# Design review: a minibinder against a peptidase C39-like protein

The target is a peptidase C39-like domain-containing protein from a Clostridiales bacterium.

Target sequence: MRRHEVFTRRTTTHNESISLTPPRLYRQERDWTCSVACLRTILSAFMDEVPAEDSFVVNCGMQPGPCYSGGVKTQGLLNEEEYDVVYGIDHPEIEFEDILDLMKEGYYIMLESMVNYAHWMVLLGYYAIAPHDNMENYQLLFYDPYYNQVRMINADEFIGMWIDGNYENTKVEKDFVAVRKKK

Starting binder: MTKFEVEIVLEDEDDPDKEEEIRATIEVDGPLSPSEEAEFLAELLIDIIFKYQEKFEKKGKRIKSIILTIF

Structure prediction before any mutation:
């Protein structure tokens, strides 16, 4: 009750905010496992006992290095019989406003920043300050599993890091995974 | 004992190169469950965003970033 109220509270004026029931926060246990930590964080919203990071790494045959949404999909990190999953690899047409719409549809979302390195964070919610006419008036709340931090980042700033998909020999733009419990 | 660190970076509305950093440490008796930690962090974020943002703006400052670290 109290936890749900806090994350869904709206401001009283021209503001818009949406946040899901807060998941439990899981720090990554290896330098390269931000994707697993984000998945464990998201899954904690649906289940009491979340699989250990080693279960993902060993059972899914994960290797050190970035795991883009295509890797999350093909390595079977999520049970698609239990969850509705939207993968960034399948949606090159995505715009950030569509990400916010997915949140409104009950998806828990992780987003990958690609500037200088590939890094996943869980989008916990956002606030829009009036006027709502551009992304500079939006603030995003992220869980960063590398530092075990909750961070507020301006949406316009984050989108720049999200759209620029160049990392080493790989170009992966606008990468995300969205998860909700299947009916 | 559960420990949280809060860092708020403020920028001057007239000179964004002028930044001010506020740091605070919060310690809570006994271990918190994961759900109690999440609730505490969410309430702390709400307090910062809604109770303090207006105070800083009246002094010609705006919040540039908020970082909450869990130990």
């Amino acid at each position: 009750m109290r936890r749900h109220e806090v994350f869904t509270r709206r401001t009283t004026t021209h503001n818009e905010s949406i946040s899901l029931t807060p998941p439990r926060l899981y720090r990554q246990e290896r330098d390269w496992t931000c994707s697993v930590a984000c998945l464990r964080t998201i899954l904690s919203a649906f289940m009491d006992e979340v699989p250990a990071e080693d279960s993902f790494v060993v059972n899914c045959g994960m290797q050190p290095g970035p795991c883009y949404s295509g890797g999350v999909k093909t390595q079977g990190l999520l049970n698609e019989e239990e969850y509705d999953v939207v993968y960034g690899i399948d949606h090159p047409e995505i715009e950030f406003e569509d990400i916010l719409d997915l949140m409104k549809e009950g998806y828990y979302i992780m987003l990958e920043s690609m500037v200088n390195y590939a890094h996943w964070m869980v989008l916990l919610g956002y606030y829009a300050i009036a006027p709502h006419d551009n992304m500079e008036n939006y603030q995003l709340l992220f869980y960063d599993p590398y530092y075990n931090q909750v961070r507020m980042i301006n949406a316009d700033e984050f989108i720049g890091m999200w759209i620029d998909g160049n990392y080493e020999n790989t170009k992966v733009e606008k990468d995300f995974v969205a998860v909700r419990k299947k009916k | 004992m559960t420990k949280f660190e809060v860092e708020i970076v403020l920028e001057d509305e007239d000179d964004p190169d002028k930044e001010e950093e506020i740091r605070a440490t919060i310690e809570v008796d006994g271990p918190l469950s994961p759900s109690e930690e999440a609730e505490f962090l969410a309430e702390l974020l709400i307090d910062i965003i809604f109770k303090y943002q207006e105070k800083f703006e009246k002094k010609g400052k705006r919040i540039k970033s908020i970082i909450l670290t869990i130990f």

All structures and outcomes here are computed rather than measured, each effect coming from a comparison of predicted interfaces.

Mutant 1. Ser35Pro + Leu68Met is less likely to bind than the starting design, by the model, so the start remains the incumbent. Binder Ser35 only grazes target Arg24, whereas Leu68 packs against target Val150 and pairs with it through backbone hydrogen bonding. The mutant has no reliable placement. Proline could disturb the helix, or flexible methionine could fit the strand poorly.

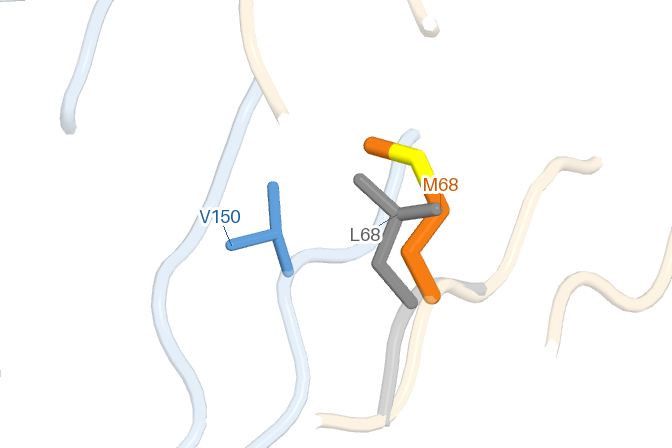
Leu68Met beside target Val150, with the old side chain gray, the new one orange and target residues blue. Each close-up shows one of several predicted models, with close polar atoms joined by dashes; a bond that most other predictions lack is treated as absent in the text.

Mutant 2. The model rates Glu39His + Ser65Thr less likely to bind, and it is dropped. Binder Glu39 has no stable partner and Ser65 just brushes target Met152. These slight contacts do not explain why the mutant cannot be docked with confidence.

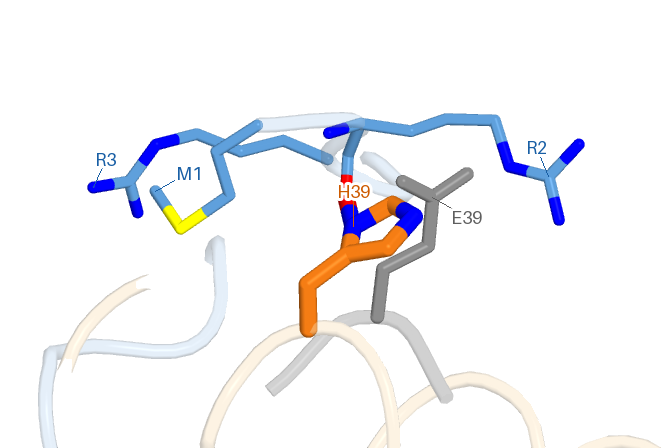
Glu39His near target Met1, Arg2 and Arg3.

Mutant 3. Ile70Ser lowers the predicted likelihood of binding. Binder Ile70 hydrogen-bonds through its backbone to target Asn148, while the mutant finds no dependable pose. Serine has the same backbone groups, so isoleucine probably matters by holding the strand in shape or shielding those bonds from water.

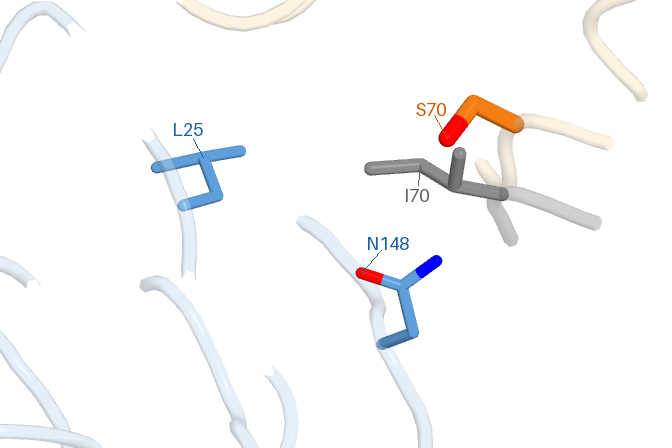
Ile70Ser with target Leu25 and Asn148.

Mutant 4. Glu43Asn is about as likely to bind as the incumbent, by the model, and is not adopted. Binder Glu43 forms a salt bridge with target Arg2, while asparagine keeps no lasting contact. That charge pair appears dispensable.

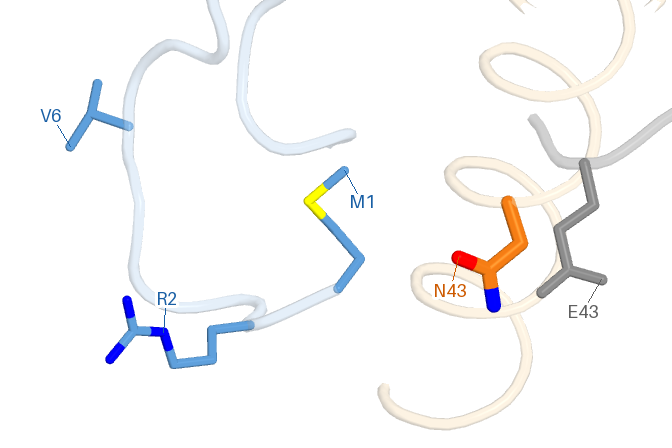
Glu43Asn near target Met1, Arg2 and Val6.

Mutant 5. With Glu43Asp + Thr69Ile, modelled binding becomes less likely. Binder Thr69 packs against and hydrogen-bonds to target Gln149, and the mutant has no trustworthy pose. Since position 43 can give up its salt bridge, suspicion falls on losing the threonine hydroxyl, though that replacement is not tested alone.

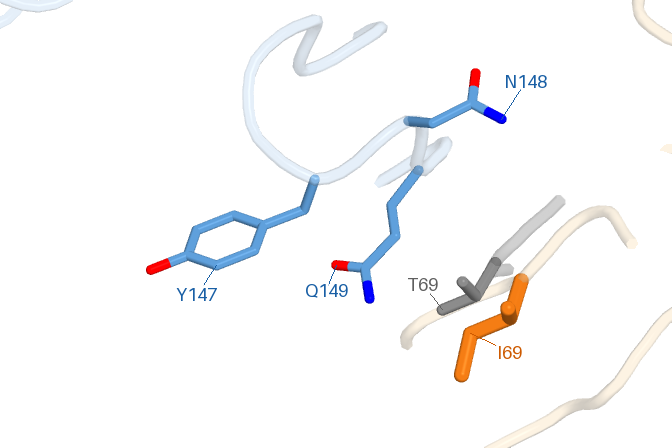
Thr69Ile beside target Tyr147, Asn148 and Gln149.

Mutant 6. Glu39Lys + Glu43Asn comes out less likely to bind in the model, with no settled placement. Asn43 alone is neutral, which points to Lys39 or the combination. Removing both acids and adding a base may suit this binder poorly near target Arg2 and Arg3.

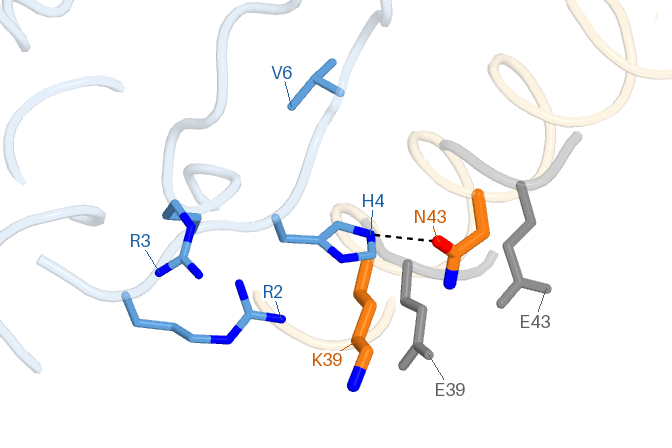
Glu39Lys + Glu43Asn near target Arg2, Arg3, His4 and Val6.

Mutant 7. Ile49Phe is more likely to bind, by the model, and becomes the incumbent. Isoleucine rests on target Tyr127 and Leu141, whereas phenylalanine lies against target Gln139 and Met152. The binder shifts, bringing its Ala38, Leu41 and Leu45 onto target Leu25, Val150 and Leu141, respectively. The larger ring seems to reseat the helix along a hydrophobic surface.

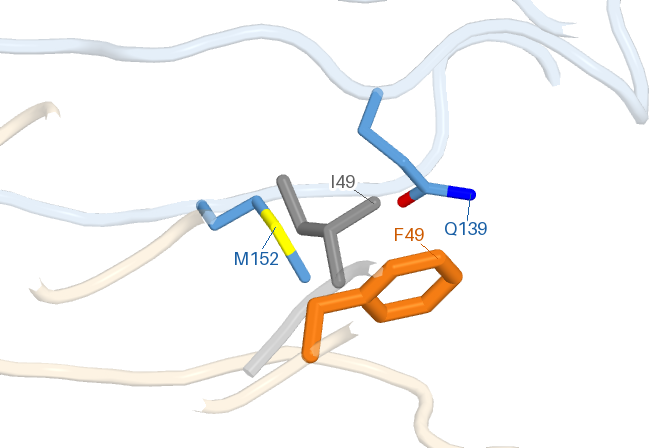
Ile49Phe with target Gln139 and Met152, the old binder superposed on the new pose.

Mutant 8. For Ile63Leu + Thr69Asn, the predicted chance of binding falls sharply, and no convincing pose remains. Binder Ile63 by now only skims target Met152, but Thr69 still packs on and hydrogen-bonds to target Gln149. Isoleucine at 69 lacks a hydroxyl and asparagine lacks threonine's strand-favoring branch, so both features may matter, although each mutant carries a second replacement.

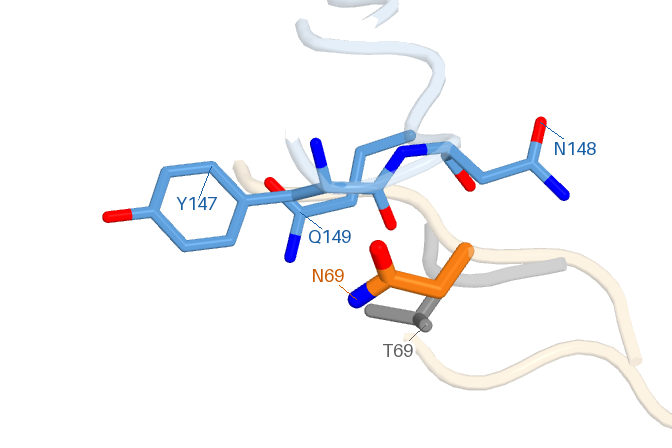
Thr69Asn by target Tyr147, Asn148 and Gln149, overlaid on the earlier pose.

Mutant 9. Pro34Lys + Leu68Arg is far less likely to bind, by the model. The incumbent sets Pro34 against target Arg24 and pairs the Leu68 backbone with target Val150, while the mutant cannot be placed reliably. Lysine could repel that arginine, and Arg68 would put a charge against nonpolar surface. Either might be responsible.

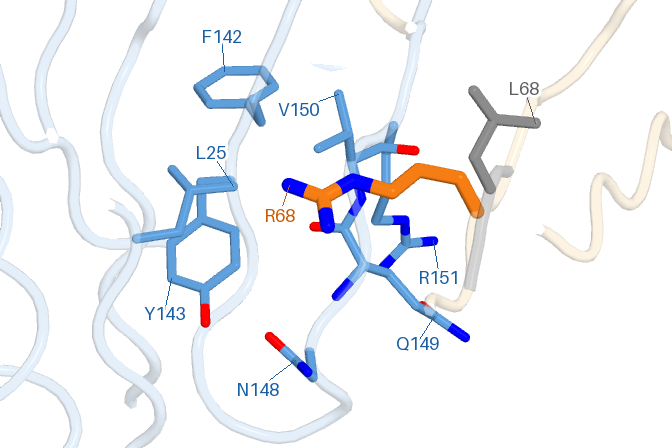
Leu68Arg among target Leu25, Tyr143, Val150 and their neighbors, overlaid on the earlier pose.

Mutant 10. Ser65Glu raises the modelled likelihood of binding and joins Phe49 in the incumbent. Serine hardly reaches target Met152, but glutamate forms a salt bridge with target Arg151 and packs against target Ile153. Its length and negative charge both appear useful beside this strand.

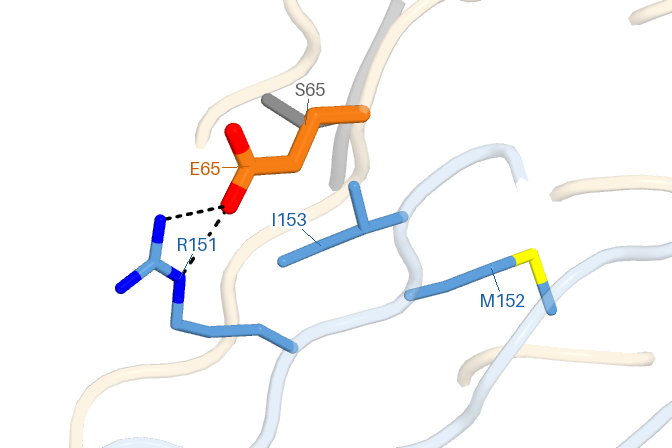
Ser65Glu with target Arg151, Met152 and Ile153.

Mutant 11. The model finds Glu39Lys + Leu68Ile more likely to bind, and both replacements carry forward. Binder Glu39 makes only glancing contacts, whereas lysine packs on target Pro22. Ile68 keeps the backbone pairing with target Val150 and restores the packing there that Leu68 no longer makes. Neither can be credited separately, but Lys39 is evidently acceptable in this background, unlike its pairing with Asn43 in mutant 6.

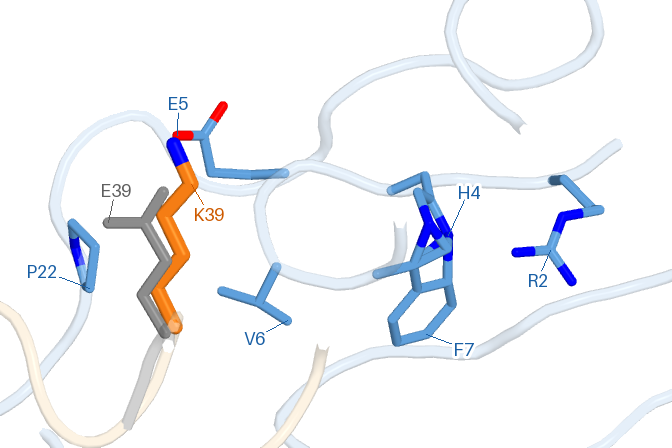
Glu39Lys near target Pro22, Arg2 and His4 through Phe7.

Mutant 12. Leu45Ser + Ile70Gln makes predicted binding much less likely. Binder Leu45 covers target Leu141, Val150, Arg151 and Met152, of which serine retains just Met152. Gln70 loses the hold on target Asn148. The pose moves, and binder Lys39 and Ile68 lose their packing too. As in mutant 3, a polar residue at 70 may loosen the strand's end, though Ser45 could share the blame.

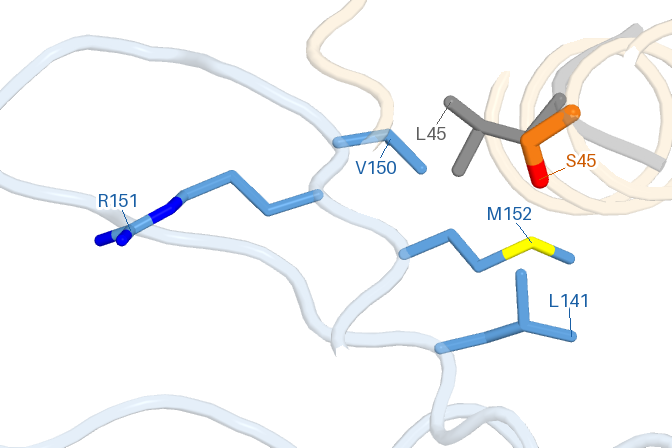
Leu45Ser facing target Leu141, Val150, Arg151 and Met152.

Mutant 13. Phe49Tyr leaves the modelled chance of binding essentially unchanged, so phenylalanine stays. Tyrosine keeps the packing on target Gln139 and Met152 and adds a hydrogen bond to Gln139, while a salt bridge from binder Lys64 to target Glu157 disappears. The ring seems to be what counts, with no net gain from the hydroxyl.

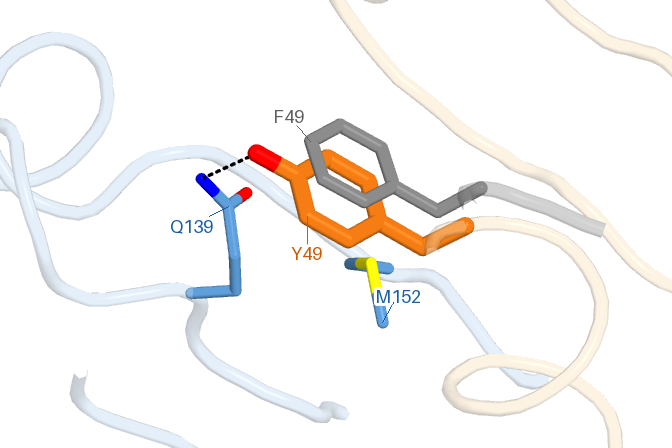
Phe49Tyr with target Gln139 and Met152.

Mutant 14. Ala42Met + Phe50Asn is more likely to bind, by the model, and takes over as incumbent. Binder Ala42 scarcely reaches the target, whereas methionine packs against target Leu124 and Leu141. Asn50 stays on target Tyr127, as phenylalanine does, and adds a hydrogen bond. The pose shifts, breaking the binder's Lys64 salt bridge and bringing its Glu11 near the like-charged target Glu157. Better filling and the new bond plausibly outweigh these costs, but their shares are unknown.

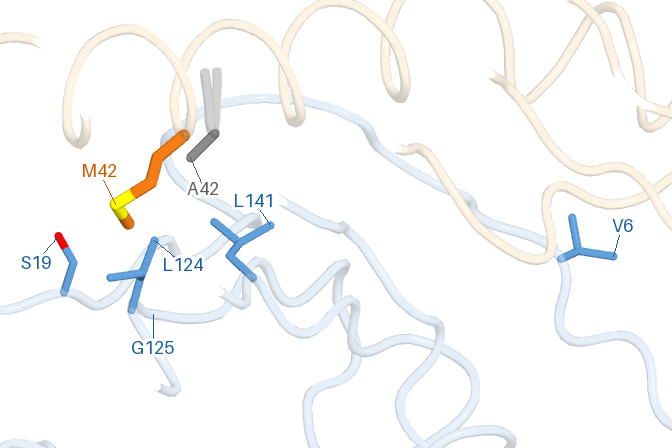
Ala42Met among target Val6, Ser19, Leu124, Gly125 and Leu141.

Mutant 15. Met1Gly makes no real difference to predicted binding and is not kept. Neither residue at this binder terminus holds a contact with the target. Binder Glu11 no longer sits near target Glu157, without evident benefit.

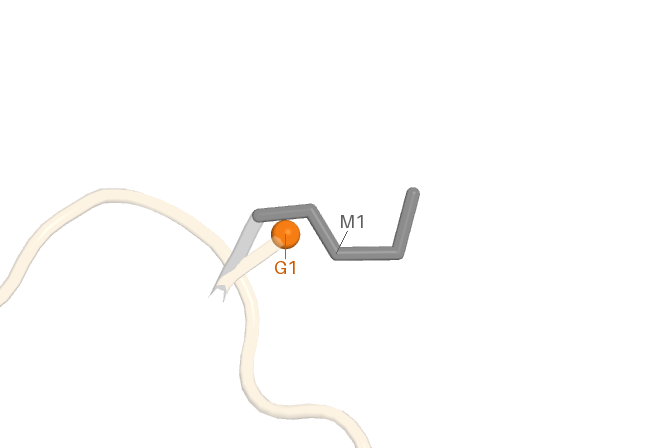
Met1Gly, with no target residue close enough to draw.

Mutant 16. By the model, Leu45Ala + Ile48Thr is roughly as likely to bind as the incumbent, which stands. Binder position 48 makes no lasting contact either way. Ala45 keeps only target Met152, and binder Ile68 loses its packing on target Val150, but binder Ile46 moves against Met152, perhaps compensating. A small residue is therefore tolerable at 45 here, suggesting that mutant 12 suffers more from Gln70 or serine's polarity than from lost bulk.

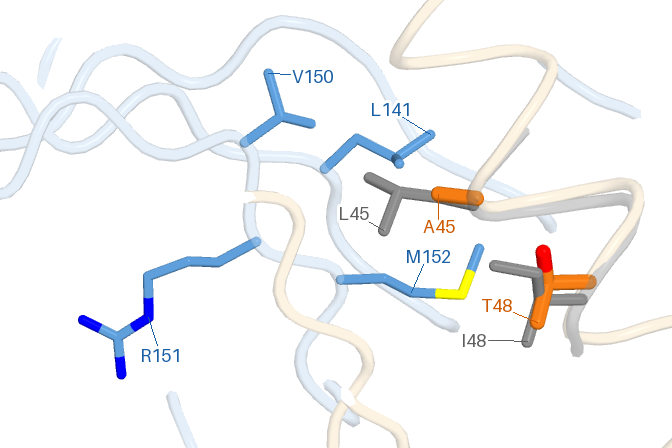
Leu45Ala + Ile48Thr near target Leu141, Val150, Arg151 and Met152.

Mutant 17. Met42Arg + Ile67Leu is much less likely to bind, according to the model. Arg42 gives up methionine's packing on target Leu124 and Leu141 for a salt bridge with target Glu5. The binder shifts and gains contacts elsewhere, but its Leu45 leaves target Arg151 and Met152. Leu67 packs on target Gln149 and Arg151 just as isoleucine does, so the charge at 42 is the likelier cause.

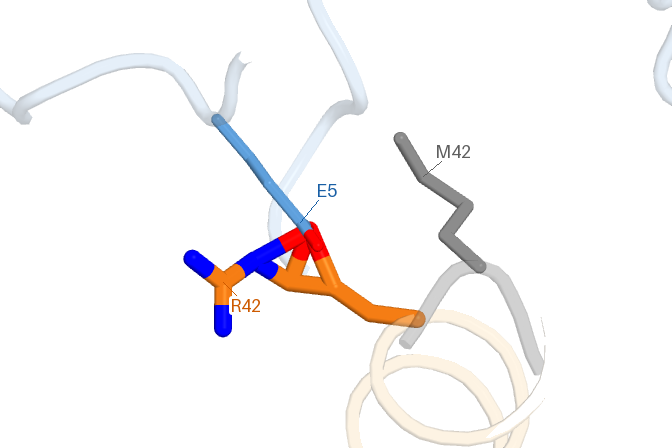
Met42Arg with target Glu5, the old binder superposed on the new pose.

Mutant 18. The predicted likelihood of binding drops steeply with Glu65Met + Ile68Tyr, and no credible pose emerges. Methionine cannot make binder Glu65's salt bridge to target Arg151, and tyrosine may be too bulky for Ile68's place against target Val150. The two effects cannot be separated.

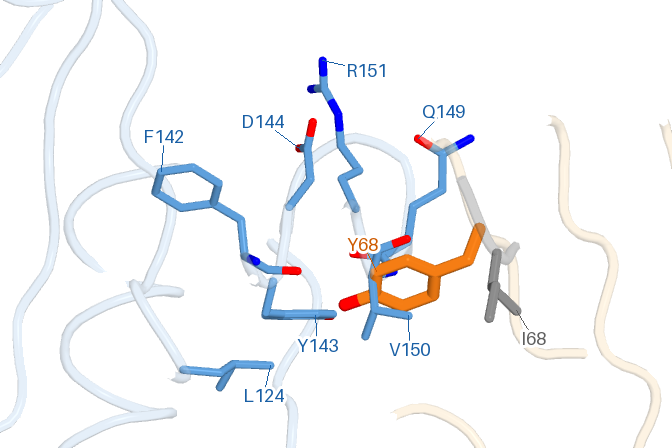
Ile68Tyr among target Leu124, Tyr143, Val150 and their neighbors, overlaid on the earlier pose.

The best design overall is mutant 14, carrying Glu39Lys + Ala42Met + Ile49Phe + Phe50Asn + Ser65Glu + Leu68Ile. By the model, it is far more likely to bind than the start, and its interface is confidently predicted.

Final binder: MTKFEVEIVLEDEDDPDKEEEIRATIEVDGPLSPSEEAKFLMELLIDIFNKYQEKFEKKGKRIKEIIITIF

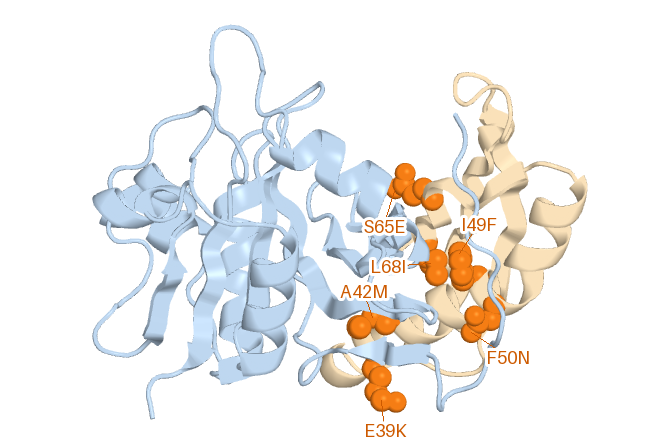
The final complex, with the target pale blue, the binder pale orange and side chains that differ from the start as orange spheres.

The predictions favor a binder strand whose positions 66, 68 and 70 pair through the backbone with target Met152, Val150 and Asn148. Along it they favor isoleucine at 68 and 70, threonine at 69 for target Gln149, and glutamate at 65 for target Arg151. On the binder helix they favor an aromatic ring at 49 against target Gln139 and Met152, and nonpolar side chains at 42, 45 and 46 around target Leu141, although alanine is tolerated at 45. Met42 with Asn50, which hydrogen-bonds to target Tyr127, is supported as a pair, as is Lys39 with Ile68.

The predictions disfavor polar residues at binder position 70. Less certainly, because these replacements come with others, they disfavor arginine at 42, methionine, arginine or tyrosine at 68, and giving up Thr69 or Glu65. Salt bridges to target Arg2, Glu5 or Glu157 appear worth less than preserving the paired strand and the hydrophobic packing beside it.